Side-chain substitutions in a minibinder against an Enterococcus faecium response regulator

The surface that the binder covers on its target, an AraC family response regulator from Enterococcus faecium, is broad and largely hydrophobic. It runs from a helix near the N terminus, across several β-strands and an adjoining loop, to the C-terminal strand. The 82-residue minibinder meets it with two strands and with its second and third helices.

Target sequence: MLRIAIVDDDCTIVEGIRHYLLKKVPDIIIDHCYTDGDEAFKNLQNQRFDLLITDITMGKISGLELIESLQQTSNRYFTSIVISAHQNFQYAKKGMIYLLKVT

Starting binder sequence: QFEIKLKGKSDEEKIKELEKKMEEIKKRKEKEKDPDKKEAYEHMIKFLDFFVKKIKEGGTKKKILDALMEFGLFYFYYFLNN

Backbone model:
Amino acid sequence: MLRIAIVDDDCTIVEGIRHYLLKKVPDIIIDHCYTDGDEAFKNLQNQRFDLLITDITMGKISGLELIESLQQTSNRYFTSIVISAHQNFQYAKKGMIYLLKVT
Amino acid sequence: QFEIKLKGKSDEEKIKELEKKMEEIKKRKEKEKDPDKKEAYEHMIKFLDFFVKKIKEGGTKKKILDALMEFGLFYFYYFLNN
């Protein structure tokens, strides 16, 4: 059973992804859903999960900052997928903007 | 900006398109002088490689990637090995 965490500051996106994955993908558990990056970090550092699906742009901390912070804890063995519901989201690491669109 | 169209393609066609794009980005990375842009290219290459590997393996992570693509999300994979 693959354990999945979903983090996006839009609750409609979180529930949409959760519902669609549970419908399409067998052998998964999705019981770690957060709409706040700080809350996600606080809870996920002490919970077992295998895959993090996170939005890149969130209010207090970014999805990249969330990934990096979790990787500095003992709970560092997970795979990450960064998502965006927007066609033109900005990847802002060190002020760079790059888009890799998969359709 | 880079775009890859995979929806509706077979697994074999998806692998071919992903490998083709990966080679294109590797060539751009070799010519790039800005270290921040080179790092962004490296992340894109790692994502494309991860996607190819999951298609070949055919497991749960492949099904997740397929579902996210069908859901209509644009994504950039950030993978850190341990």

All structures here are computed, and every binding outcome is inferred from them rather than measured. Each trial modifies the best design so far, called the parent sequence, and is compared with it. Target residues are labelled as such, and all others belong to the binder.

Trial 1. The F2→N/K5→R change is predicted to be neutral for binding. In the first strand, F2 forms backbone hydrogen bonds with target L99 and K101, and asparagine keeps the pairing with the latter. Position 5 only grazes target T103 as either lysine or arginine. Neither original side chain appears to contribute much at this stage, and the starting design remains the parent sequence.

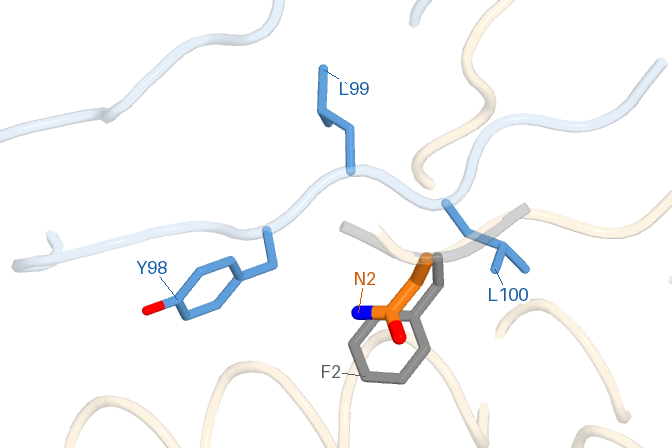
F2→N beside target Y98, L99 and L100, with the old side chain in gray, the new one in orange and target residues in blue. These views use one predicted model apiece and draw its polar contacts as dashes; the text goes by what most predictions agree on, which may be fewer bonds.

Trial 2. With F74→P/Y75→F, the binder is predicted to hold the target more firmly. F74 has a backbone hydrogen bond with target S84 and lies against target H86, Q87, K101 and T103, whereas proline makes only light contact. Position 75 takes over much of that surface, moving from target I81 to target S84 through Q87, L99 and K101. Proline may shape the loop so that the second strand sits differently, although its effect is not isolated. Both substitutions are carried forward.

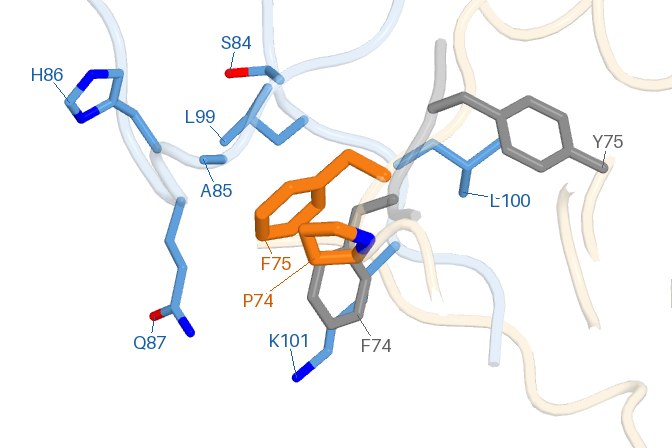
F74→P/Y75→F with target S84 through Q87 and L99 through K101.

Trial 3. The substitutions are Q1→W/L6→W/L68→V. Predicted affinity falls sharply, and no reliable complex emerges. In the parent sequence, Q1 brushes target L99, L6 rests on target V102, and L68 sits among target L21, I53 and I81. Tryptophan could crowd position 6, or valine could underfill the site at 68, but these explanations cannot be separated.

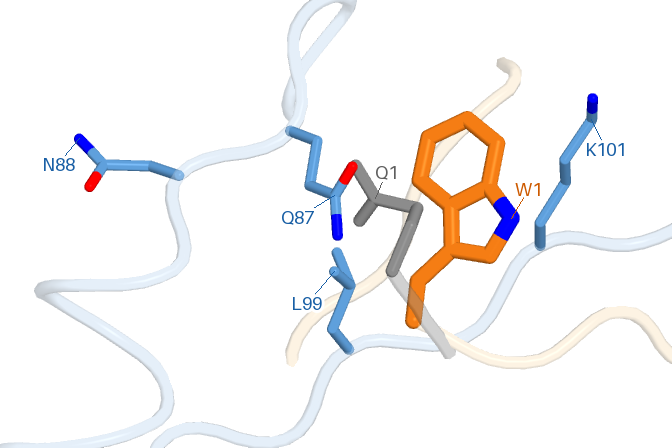
Q1→W with target Q87, N88, L99 and K101.

Trial 4. The I4→K/G72→I change is predicted to hurt binding severely, leaving the binder's placement uncertain. I4 normally lies against target L100 and V102 while its backbone pairs with target K101 and T103, so lysine would bring a charge to a nonpolar patch. G72 has no persistent target contact, but its loop may need the flexibility of glycine.

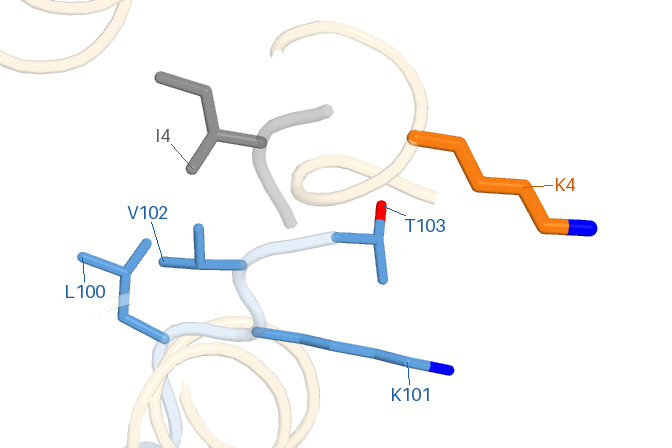
I4→K laid onto the parent's pose, with target L100 through T103.

Trial 5. With L68→D, the binder is predicted to hold the target far less firmly, and no dependable bound arrangement is found. Leucine projects from the third helix into the hydrophobic cluster of target L21, I53 and I81. This single substitution shows the sensitivity of the position, probably because burying a short, charged side chain strips it of water without supplying a polar partner.

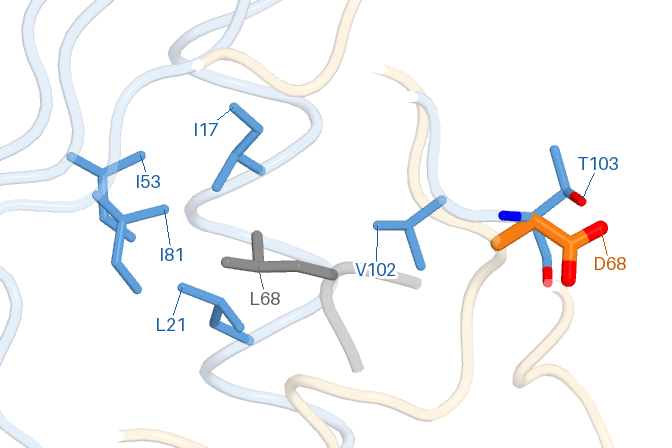
L68→D laid onto the parent's pose, with target I17, L21, I53 and I81.

Trial 6. This variant carries D36→E/P74→F/F75→L. Predicted affinity is much worse, and the complex is poorly defined. In the parent sequence, D36 contacts target G95, P74 touches the target lightly, and F75 spreads across target S84 through Q87, L99 and K101. Losing the loop's proline together with the neighbouring aromatic ring may unsettle this region, though a cost from glutamate cannot be excluded.

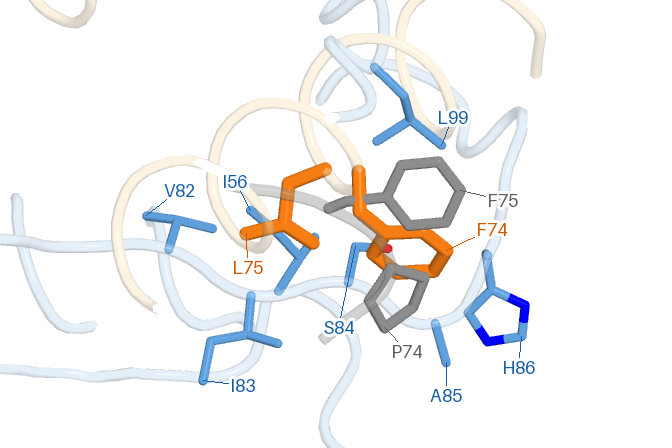
P74→F/F75→L laid onto the parent's pose, with target V82 through H86 and L99.

Trial 7. The F75→Y/Y77→L change is predicted to help binding. Tyrosine keeps an aromatic ring against target A85, Q87 and K101 and gains a backbone hydrogen bond with target S84. Position 77 gives up its backbone pairing with target V82 and only skims target I81, V82 and L99. Meanwhile E3, I4 and K7 gain contacts with target T103, so the benefit may come from a better overall fit. Both substitutions enter the parent sequence.

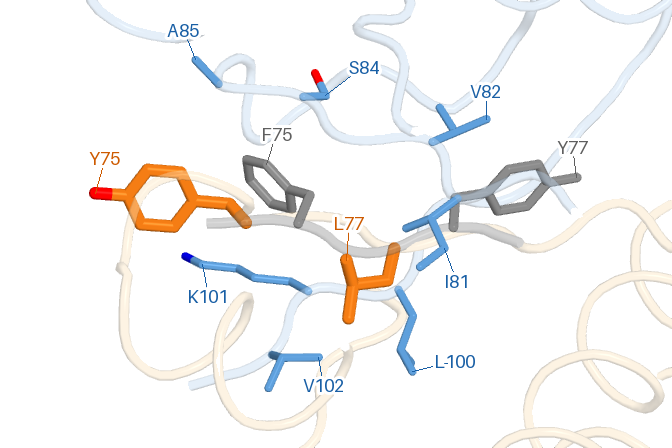
F75→Y/Y77→L with target I81, V82, S84, A85 and K101.

Trial 8. With F50→M/P74→A, the binder is expected to grip the target much less firmly. Methionine loses the faint contact of F50 with target T79. Alanine makes more contact than proline, pairing with the backbone of target S84 and touching target Q87, so that position's contacts do not explain the decline. The cost may lie in the first strand, where F2, E3 and I4 lose their packing against target Y98, T103 and V102, respectively.

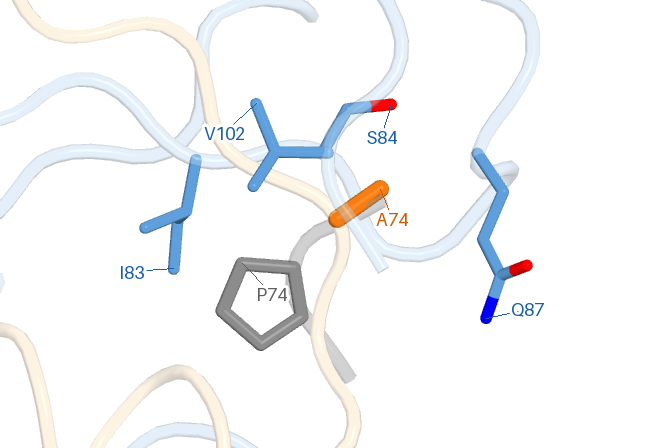
P74→A with target I83, S84, Q87 and V102.

Trial 9. Here the substitutions are I4→K/F79→L. Computed affinity worsens greatly, and the binder shifts on the target. K4 keeps none of isoleucine's steady contacts with target L100 through T103, and F2 and E3 lose their hold on target K101. Position 79 leaves the vicinity of target T79 and S80 for target F89, A92 and M96. Release of the first strand plausibly outweighs these new contacts.

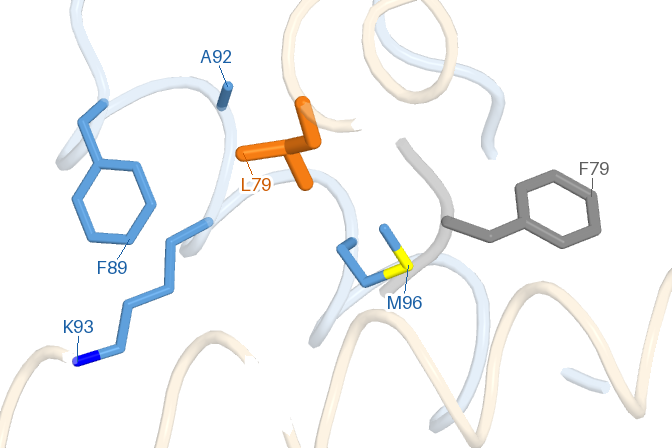
F79→L with target F89, A92, K93 and M96, the parent binder laid onto the new pose.

Trial 10. The K5→R/Y41→W/P74→Q change is predicted to hurt binding greatly, and the binder adopts a different placement. Position 5 loses its light contact with target T103, and tryptophan does not retain the packing of Y41 against target Y98. Position 74 now grazes target Y20 instead of target S84. A change in loop shape is one possible cause, but so broad a rearrangement cannot be assigned to one substitution.

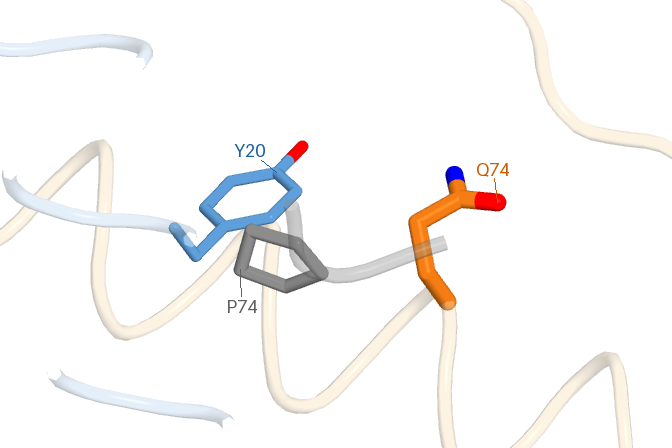
P74→Q with target Y20, the parent binder laid onto the new pose.

Trial 11. With L6→I/E39→F/Y78→V, the modelled binder holds the target more firmly. I6 preserves leucine's packing against target V102 and its backbone pairing with target T103. V78, like tyrosine, makes only light contact around target S80 and I81. The clearest difference is in the second helix, where E39 has no steady partner but F39 lies against target K94, G95 and I97. This added packing may help, as may the preference of valine for a strand. All three substitutions are carried forward.

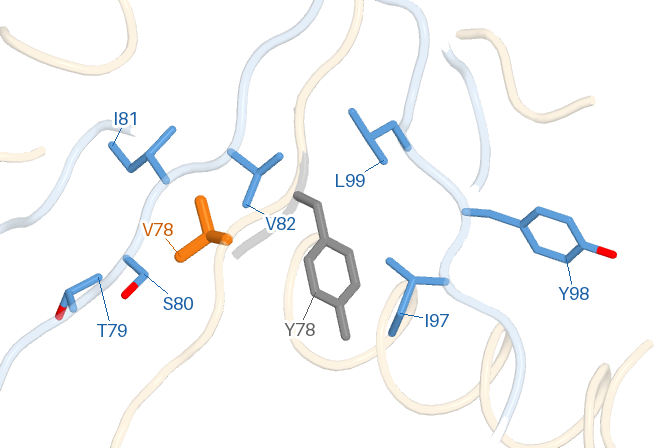
Y78→V with target T79 through V82 and I97 through L99.

Trial 12. The substitution is F79→I. Predicted affinity improves. Isoleucine keeps the backbone pairing with target S80 and the contact with target V82, while giving up phenylalanine's reach to target L64 and I67. Elsewhere, L77 gains packing against target I97 and F50 loses it against target T79. A compact, β-branched residue probably suits this paired strand better than a large ring, and I79 joins the parent sequence.

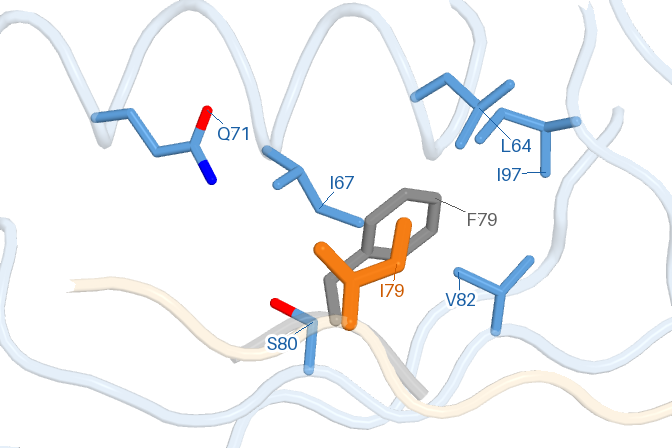
F79→I with target L64, I67, S80, V82 and I97.

Trial 13. The F50→N/P74→L/I79→L change is expected to hurt binding severely, and it yields no trustworthy complex. F50 has little contact to lose, but P74 by now rests on target A85 and forms a backbone hydrogen bond with target V102, while I79 engages target S80 and V82. The leucines remove both the proline's constraint and the β-branch, either of which could matter.

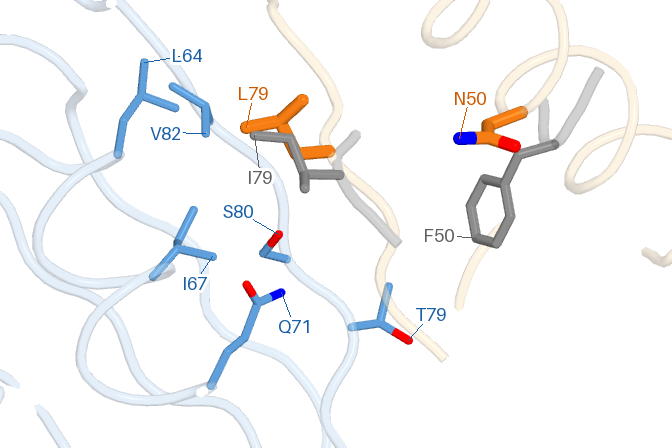
F50→N/I79→L with target L64, I67, T79, S80 and V82.

Trial 14. With E3→Y/I64→R, the binder is predicted to hold the target far more weakly and cannot be placed reliably. E3 lies against target K101 and hydrogen-bonds to target T103, and I64 nestles among target I4, V25 and L51. Forcing arginine into that nonpolar site seems the likelier problem, although tyrosine also removes a negative charge beside a target lysine.

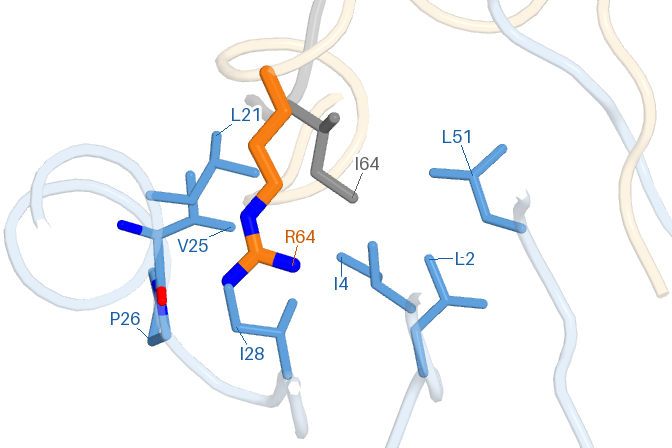
I64→R laid onto the parent's pose, with target L2, I4, V25 and L51.

Trial 15. This trial introduces F2→Y/K7→A. Predicted affinity declines. Both positions keep their backbone pairing, but Y2 retains packing only against target Y98, losing target L100, and A7 loses lysine's packing against target V102 and T103. D36 also loses its backbone bond with target M96. Thinner coverage of the target's C-terminal strand may be responsible, despite contacts gained by L48, F50 and L68.

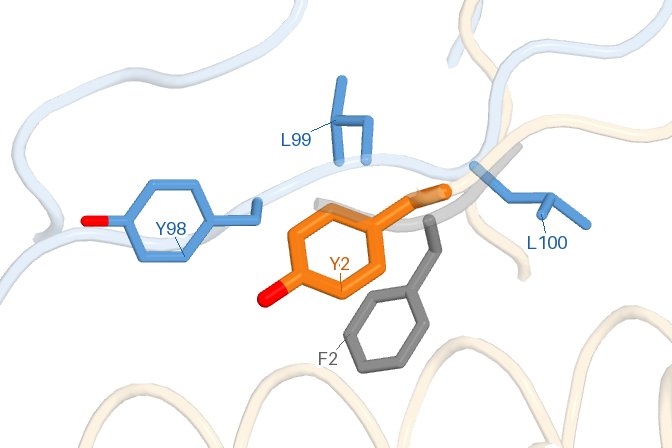
F2→Y with target Y98, L99 and L100.

Trial 16. The I4→Q change is predicted to weaken binding drastically, with no well-defined complex. Glutamine could in principle make the same backbone hydrogen bonds with target K101 and T103, but it offers a polar amide to target L100 and V102. Since it is uncharged and is the only substitution, the result suggests that strand pairing here depends on the hydrophobic, β-branched side chain.

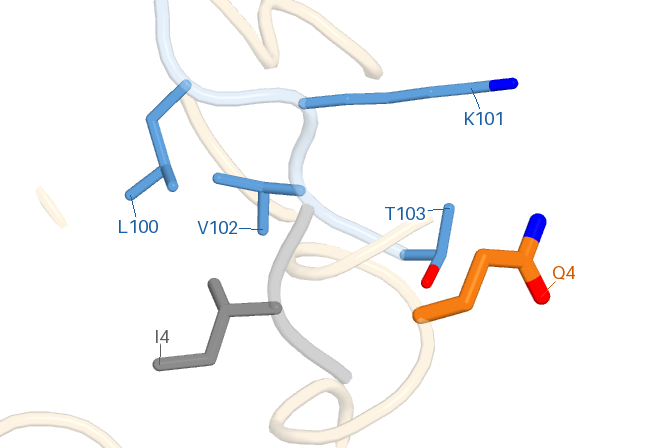
I4→Q laid onto the parent's pose, with target L100 through T103.

Trial 17. With K63→N/I79→M, the binder is expected to hold the target less firmly. Position 63 contacts target V25 as either residue. Methionine preserves the backbone bond with target S80 but trades target V82 for target I67. This echoes the longer reach of F79 and is consistent with a preference for isoleucine, although asparagine, a poor helix former, could also contribute.

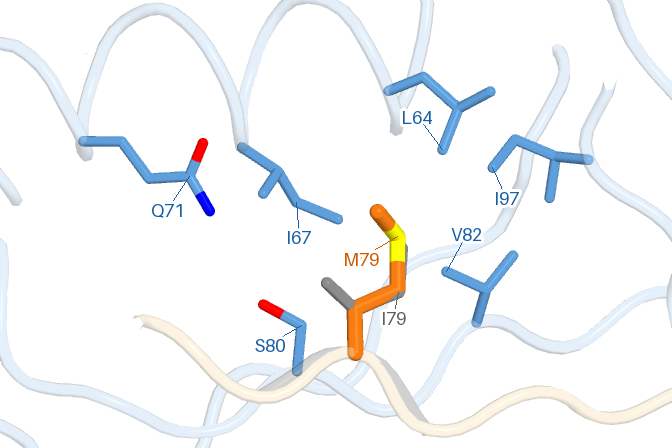
I79→M with target L64, I67, S80 and V82.

Trial 18. The variant combines F2→V/L68→N. Computed affinity drops steeply, and the bound arrangement becomes uncertain. Valine removes the ring that covers target Y98 and L100, and asparagine would place a polar group among target L21, I53 and I81. The result of L68→D makes position 68 a likely cause, without excluding position 2.

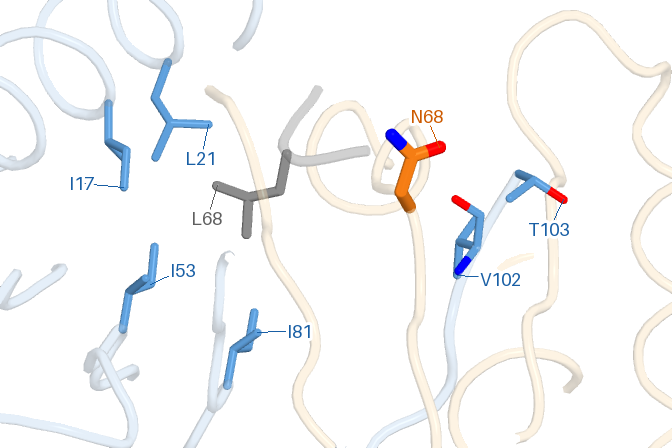
L68→N laid onto the parent's pose, with target I17, L21, I53 and I81.

Trial 19. The I4→D change is predicted to hurt binding severely. Aspartate loses both the packing against target L100 and V102 and the backbone bonds with target K101 and T103. The binder shifts, and F2 and E3 release target K101, while K61 gains a hydrogen bond to target T79. A charge at position 4 appears sufficient to pull the first strand away.

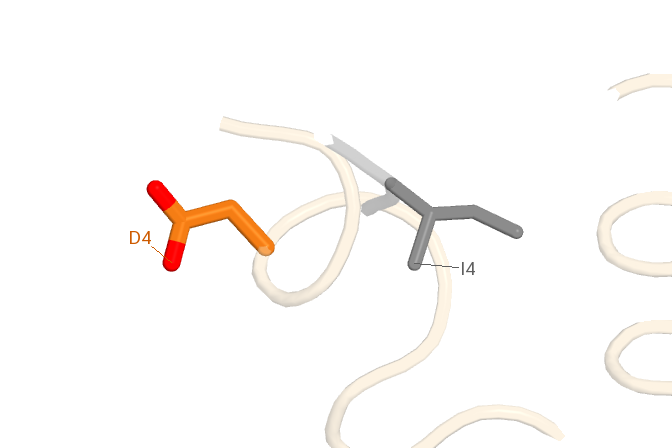
I4→D, with the parent binder laid onto the new pose and no target residue near enough to draw.

The best design overall is the one produced in trial 12. Its modelled interface is well defined, and it is predicted to bind far better than the starting design. It carries L6→I/E39→F/F74→P/Y77→L/Y78→V/F79→I, position 75 having returned to tyrosine.

Final binder sequence: QFEIKIKGKSDEEKIKELEKKMEEIKKRKEKEKDPDKKFAYEHMIKFLDFFVKKIKEGGTKKKILDALMEFGLPYFLVILNN

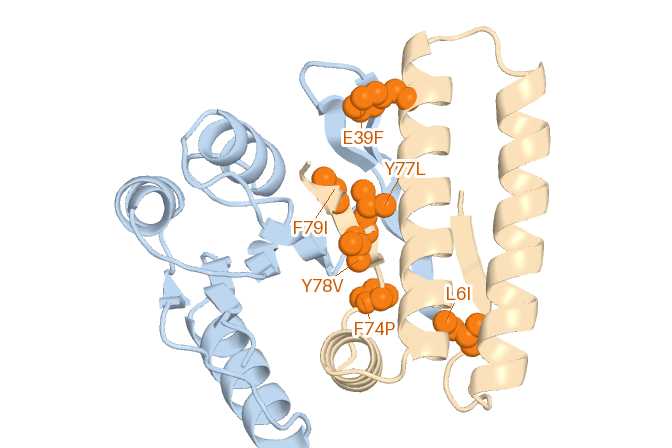
The final complex, with the target in pale blue, the binder in pale orange and side chains that differ from the start as orange spheres.

The predictions favor a binder that pairs its strands with the target's and supports that pairing with nonpolar side chains. The firmest evidence, from single substitutions, is for isoleucine at position 4 against target L100 and V102, leucine at 68 among target L21, I53 and I81, and isoleucine at 79 beside target S80 and V82. Combined substitutions give more tentative support to an aliphatic residue at 64, proline at 74 followed by an aromatic residue at 75, and phenylalanines at 2 and 39 along the target's C-terminal strand. Leucine and valine suit positions 77 and 78 in the combinations tried.

The predictions argue against polar or charged residues at 4 and 68, and probably against a charge at 64, a longer side chain at 79 or the loss of P74. Extra local contact is not favored when it comes with a loosening of the first strand.